The target was large ribosomal subunit protein uL11 from Polyphaga.

Target sequence: MPPKFDPTEIKYVYMRCVGGEVGATSSLAPKIGPLGLSPKKVGDDIAKGTADWKGLKITVQLKIQNRQATISVVPSASSLIIRALKEPPRDRKKQKNIKHTGNITFDEIIAIARQMRPRSMAKQLSGTVKEVLGTAQSVGCTIDGKAAHDVIDEVNEGTIEVPDE

Starting binder sequence: SEYQNSPEYKERRKERLELLMNRYSGFELIYYIMDKLDEMGLSKDYEKKYPEEKFEKMSKEEQVKILLEAYLKKKIITKDDLDEYLELLQ

Nothing was measured at the bench: all structures and effects on binding described here were computed predictions.

The first mutant was Glu28Ser+Asp38Ile, both in the binder's second helix, where Glu28 rested against target Tyr14 and Asp38 grazed target Ser138. The pair was predicted to diminish binding, so the starting design remained the baseline. The mutant could not be placed reliably on the target, leaving no new contacts to inspect. Serine may have been too short to reach the tyrosine ring, but neither substitution was tried alone.

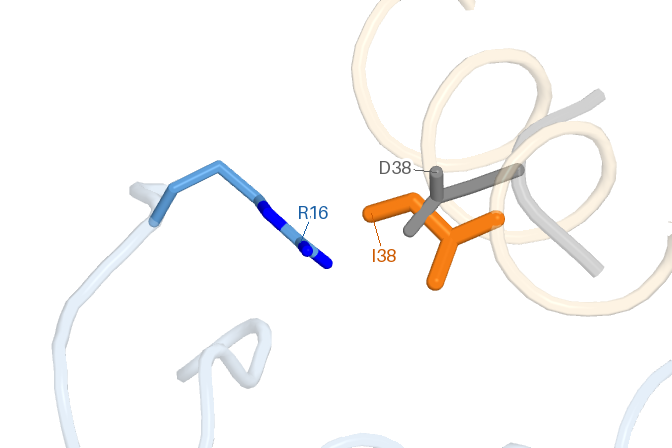
Asp38Ile beside target Arg16, with the old side chain in gray, the new one in orange and target residues in blue. In every panel, a dashed line is a polar contact in that particular model; only those that persist from model to model count as bonds in the text.

Tyr32Asp+Asp81Met changed the second and sixth helices. Binder Tyr32 had lain against target Arg119 and hydrogen-bonded to its backbone, while Asp81 formed a salt bridge with target Lys123. Predicted binding diminished, and the baseline stood. No dependable complex emerged. Although aspartate can pair with arginine, it offers little of a tyrosine's packing surface, and methionine cannot form a salt bridge, so either loss could have mattered.

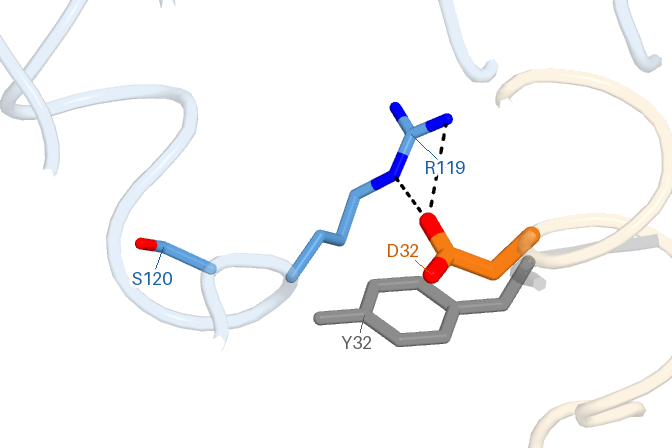
Tyr32Asp near target Arg119 and Ser120.

Tyr32Met+Glu87Lys replaced the same tyrosine next to target Arg119, together with a sixth-helix glutamate that had no lasting contact with the target. This mutant was predicted to boost binding greatly and became the baseline. Met32 still lay against target Arg119, without the hydrogen bond, and Lys87 found no regular partner. Binder Tyr24 and Lys36 now also packed against that arginine, and binder Arg16 gained a hydrogen bond to the backbone of target Arg117. Some contacts disappeared, including the bond from binder Tyr9 to the backbone of target Lys123. A flexible, nonpolar methionine may have let its neighbors settle around the arginine, though the charge reversal at position 87 could also have contributed.

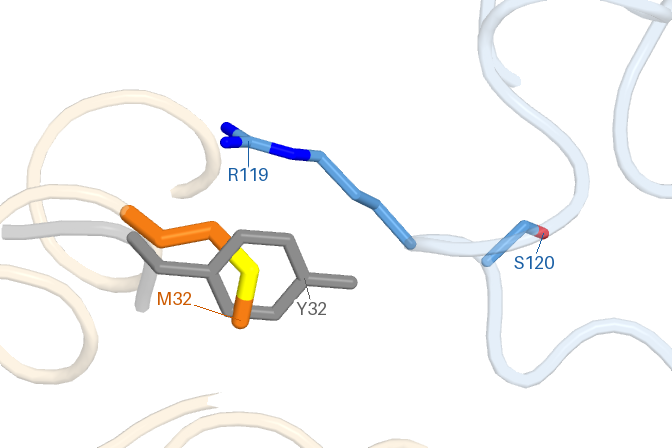
Tyr32Met with target Arg119 and Ser120.

Next came Arg13Gln+Phe27Leu+Leu67Phe. In the binder's first helix, Arg13 sat near the similarly charged target Lys123. Phe27 in the second helix leaned on target Lys31, and Leu67 in the fifth only just reached target Met121. The combination boosted predicted binding, and all three substitutions were carried forward. Gln13 made no persistent contact, Leu27 brushed target Tyr14 and Lys31, and Phe67 packed against target Met121. Binder Tyr71 gained contact with target Ser120, while Lys36 let go of target Arg119. Relief of charge repulsion and fuller packing around the methionine were both plausible reasons.

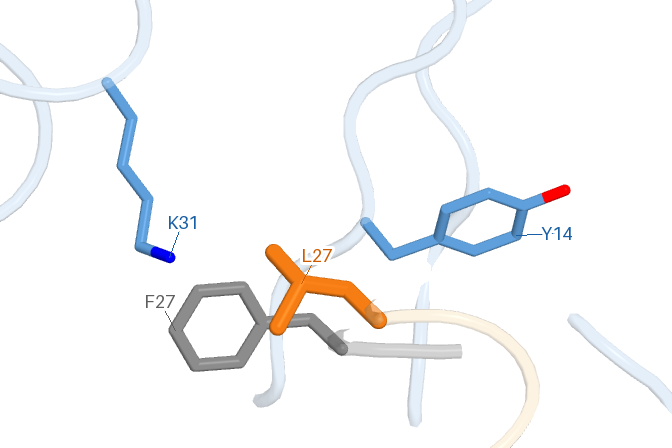
Phe27Leu alongside target Tyr14 and Lys31.

Arg12Lys+Glu28Asp+Glu39Arg altered three charged binder residues. Arg12 had formed salt bridges with target Asp164 and Glu165, and Glu28 hydrogen-bonded to target Tyr14. Glu39, in the second helix, hydrogen-bonded to target Ser76 and Ser78 and to the backbone of Ala77 and Ser78. Binding was predicted to diminish sharply, and the mutant was set aside. Its position on the target was uncertain. Hydroxyls and backbone amides suit a carboxylate that accepts hydrogen bonds, which made the bulky donor Arg39 a likely culprit, although the two milder substitutions could not be cleared.

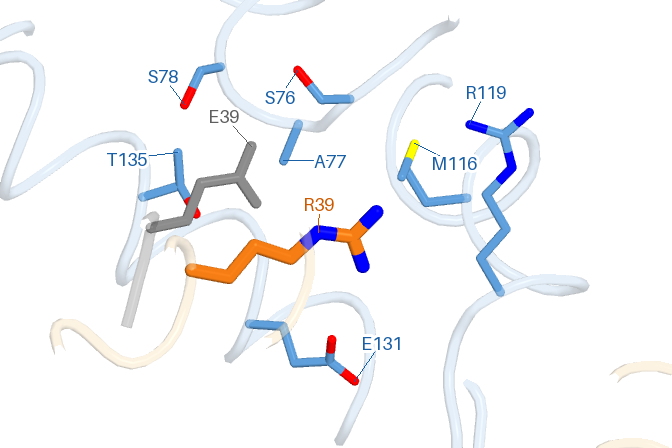
Glu39Arg overlaid on the baseline pose, among target residues including Ser76, Ala77, Ser78 and Thr135.

Leu17Val+Arg23His lay in the binder's first helix, where Leu17 packed against target Met121 and Arg23 skimmed target Pro118. The prediction was for diminished binding, so neither substitution was kept. Val17 scarcely reached the methionine, and His23 had no stable contact. Among other shifts, binder Glu84 gained a salt bridge with target Lys123, while Arg12 lost its bridge to target Asp164. The shorter valine probably loosened the nonpolar enclosure around target Met121.

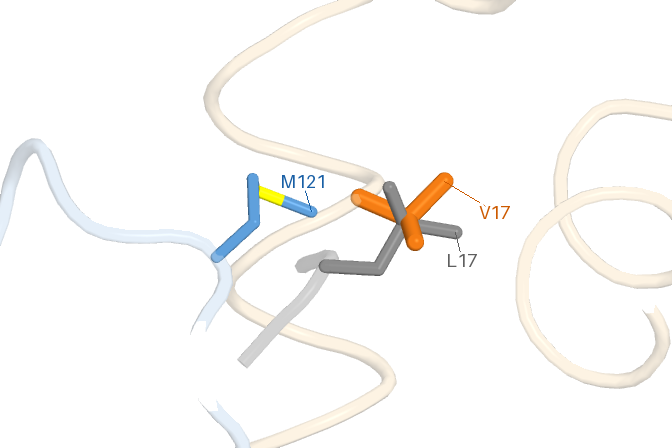
Leu17Val next to target Met121.

Tyr3Lys+Tyr9Asp replaced two tyrosines near the binder's amino terminus. Tyr3, in a loop, lightly touched target Gln124, and Tyr9, in the first helix, rested on target Lys123. This pair was predicted to boost binding and joined the baseline. Lys3 kept only a glancing contact with the glutamine, whereas Asp9 formed a salt bridge with target Lys123, against which binder Gln13 now packed too. The new charge pair seemed the likeliest explanation, though it was not tested separately.

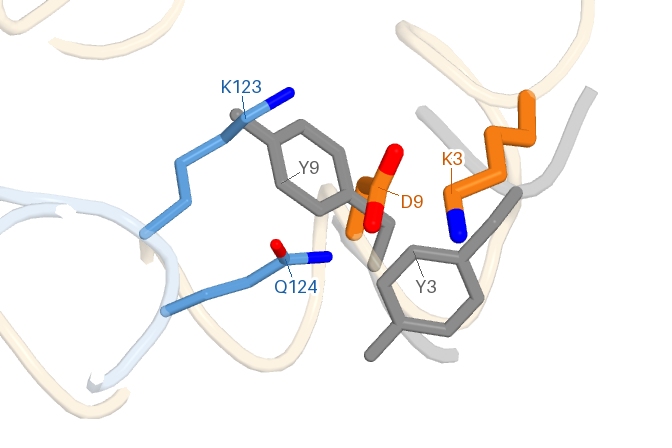
Tyr9Asp and Tyr3Lys with target Lys123 and Gln124.

Lys3Val+Asp35Asn changed the loop residue that brushed target Gln124 and a second-helix aspartate that formed a salt bridge with target Arg16 and a hydrogen bond with target Thr59. Predicted binding was greatly diminished, leaving the baseline as it was. Val3 had no consistent partner, and Asn35 retained only faint contact with the arginine and threonine. Asparagine is about the size of aspartate but neutral, so the result suggested that charge mattered at position 35, with the caveat that position 3 changed too.

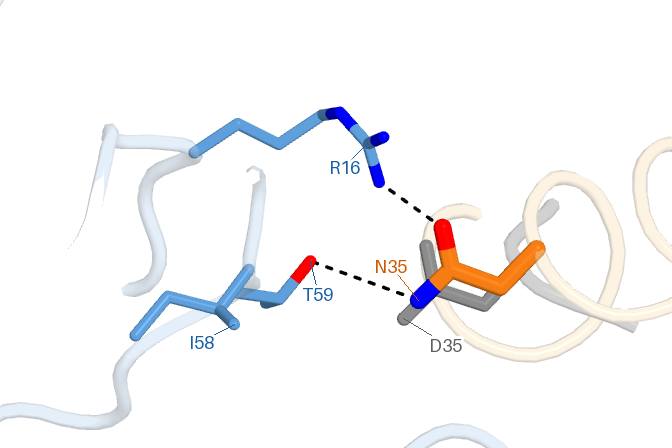
Asp35Asn facing target Arg16, Ile58 and Thr59.

In Leu17Met+Tyr71Glu+Ile76Pro, the original leucine had contacted target Met121. Binder Tyr71, in the fifth helix, lay against target Ser120, Met121 and Glu131, hydrogen-bonding to the methionine's backbone and to the glutamate. The binder's loop residue Ile76 covered target Ala122, Gly127 and Glu131. Together the substitutions were predicted to diminish binding severely and were dropped. No trustworthy arrangement of the complex was obtained. Glu71 may have been repelled by target Glu131, and proline may have reshaped the loop.

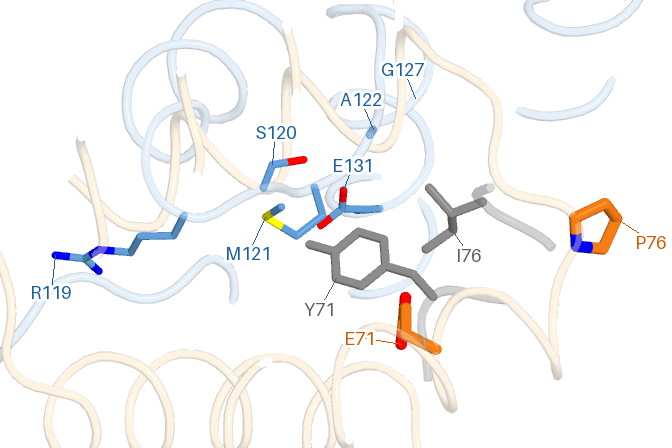
Tyr71Glu and Ile76Pro superimposed on the baseline pose, near target Ser120, Met121, Ala122, Gly127 and Glu131.

Leu19Lys+Leu68Glu put charges in place of two binder leucines, Leu19 in the first helix against target Pro118 and Leu68 in the fifth against target Met121. Computed binding diminished steeply, and the baseline kept both leucines. The mutant had no well-defined binding mode. Burying a charge against nonpolar side chains costs hydration without supplying a partner, which could have explained the result at either site.

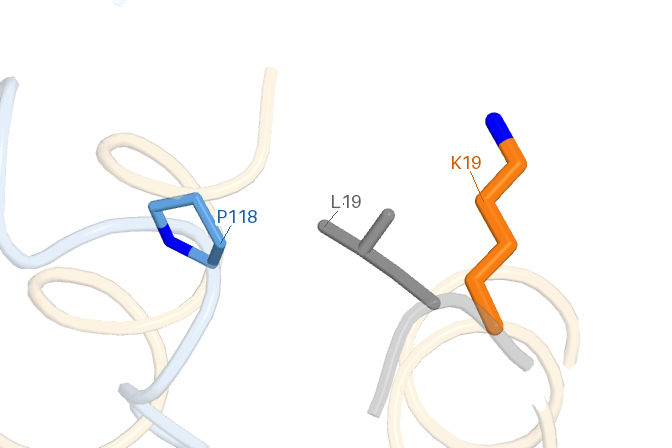
Leu19Lys placed on the baseline pose beside target Pro118.

Lys36Arg+Tyr71Glu involved two binder partners of target Glu131. Lys36 formed a salt bridge with it, and Tyr71 hydrogen-bonded to it while also packing against target Ser120 and Met121. The mutant was predicted to diminish binding by a wide margin and was not adopted. Arg36 bonded instead to the backbone of target Arg119. Glu71 kept the packing and backbone hydrogen bond at target Met121, but neither new residue engaged Glu131. Farther away, binder Glu39 traded its bonds to target Ser76 and Ala77 for contacts with Thr135 and Ser138. Leaving the target glutamate without these partners, and near another acid, may have shifted the interface.

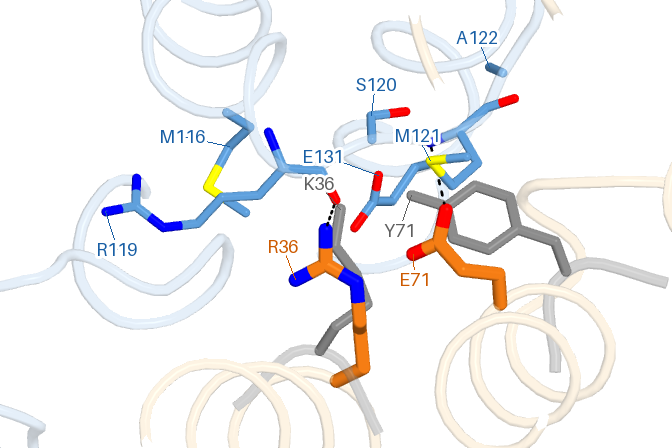
Tyr71Glu and Lys36Arg around target Arg119, Ser120, Met121 and Glu131.

Leu19Gln+Glu39Val+Tyr85Phe spanned three binder helices. Leu19 had rested on target Pro118, Glu39 hydrogen-bonded to the target's Ser76 to Ser78 stretch, and Tyr85, in the sixth helix, touched target Met121 and bonded to its backbone. Here the modelled binding was much diminished, so the baseline held. The predicted complex was too uncertain to read. Valine and phenylalanine lack the groups that made those hydrogen bonds, and glutamine is a more polar neighbor for proline, so any of the three might have contributed.

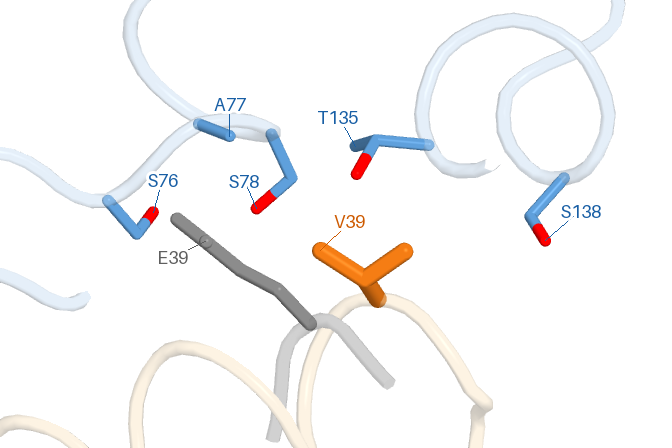
Glu39Val with target Ser76, Ala77, Ser78, Thr135 and Ser138.

Glu28Met+Tyr85Phe removed the binder carboxylate that bonded to target Tyr14 and the hydroxyl that bonded to the backbone of target Met121. It was predicted to diminish binding strongly and was discarded. No reliable placement was found. Both replacements preserved much of the original bulk, which hinted that packing alone could not stand in for the polar group at one or both positions.

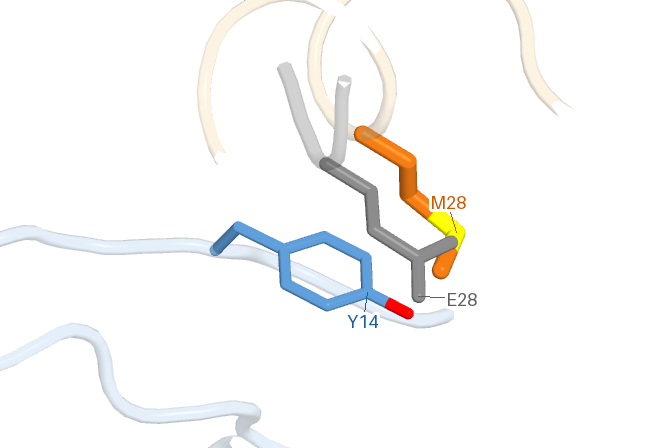
Glu28Met laid over the baseline pose next to target Tyr14.

Arg12Asp+Tyr24Gln+Glu47Phe followed. In this baseline, binder Arg12 only skirted target Lys123 and Gln124. The loop residue Tyr24 packed against and hydrogen-bonded to target Arg119, and Glu47 in the third helix paired with target Lys57. These substitutions diminished predicted binding and were not retained. Asp12 and Phe47 made no sustained contacts, and Gln24 hardly reached the arginine. Binder Glu28 and Lys36 picked up interactions with target Arg119, but Asp9 lost its salt bridge to target Lys123. The new interactions apparently did not make up for the missing ring and charge pairs.

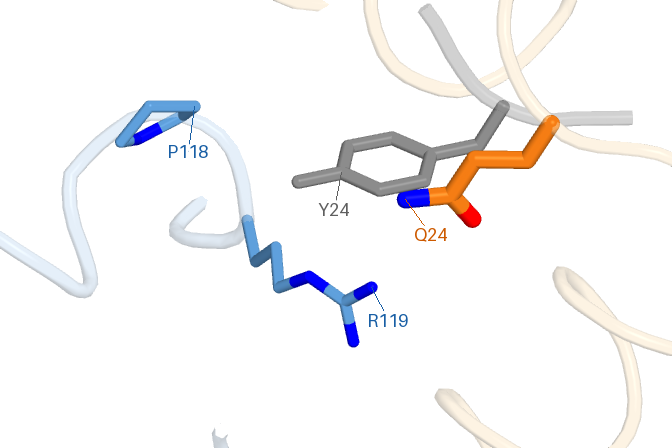
Tyr24Gln near target Pro118 and Arg119.

Leu20Ala+Tyr31Phe+Phe67Pro changed two binder residues bordering target Met121, Leu20 and Phe67. It also changed Tyr31 in the second helix, which lay across the target's strand residues Tyr14, Met15, Arg16 and Thr59 and hydrogen-bonded to target Lys31. Binding was predicted to diminish drastically, and the baseline was unchanged. With no credible complex, the cause remained open. Alanine removed nonpolar bulk, phenylalanine lacked the hydroxyl, and proline could have disrupted the fifth helix.

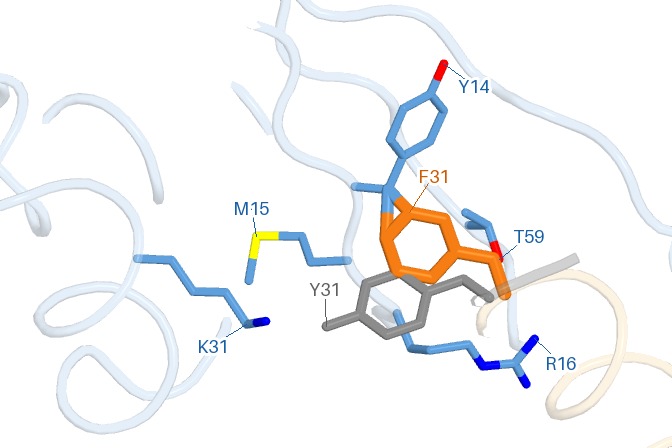
Tyr31Phe against target Tyr14, Met15, Arg16, Lys31 and Thr59.

The best design overall carried Tyr3Lys+Tyr9Asp+Arg13Gln+Phe27Leu+Tyr32Met+Leu67Phe+Glu87Lys. This set was predicted to boost binding greatly over the starting design, and the interface was modelled with confidence.

Final binder sequence: SEKQNSPEDKERQKERLELLMNRYSGLELIYMIMDKLDEMGLSKDYEKKYPEEKFEKMSKEEQVKIFLEAYLKKKIITKDDLDEYLKLLQ

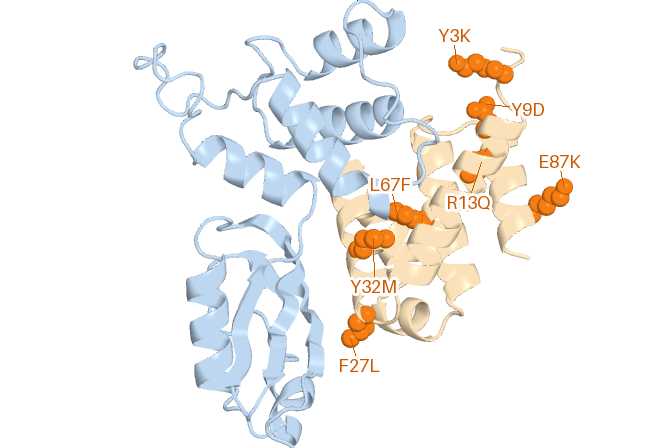
The whole final complex, with the target in pale blue, the binder in pale orange and side chains that differ from the start as orange spheres.

Because every mutant combined substitutions, preferences at single positions remained inferences. The predictions favored a full nonpolar enclosure for target Met121, built from binder Leu17, Leu20, Phe67 and Leu68, with Tyr71 and Tyr85 adding both rings and hydrogen bonds to its backbone. Nearby, they favored Leu19 against target Pro118, Tyr24 and a flexible Met32 against target Arg119, and Ile76 over target Ala122 and Gly127.

Around that patch, the predictions favored matched polar groups. Binder Asp9 and Asp81 met target Lys123, with a neutral residue at binder position 13. Asp35 and Asp38 met target Arg16, Glu47 met target Lys57, and Lys36 and Tyr71 partnered target Glu131. The binder's second helix also supplied Glu39 for the target's Ser76 to Ser78 stretch, Glu28 for target Tyr14 and Tyr31 for the target's strands. The changes to avoid, as far as predicted binding showed, were shrinking or charging the nonpolar contacts, stripping out hydrogen-bonding hydroxyls or carboxylates, placing like charges together and introducing proline at the interface.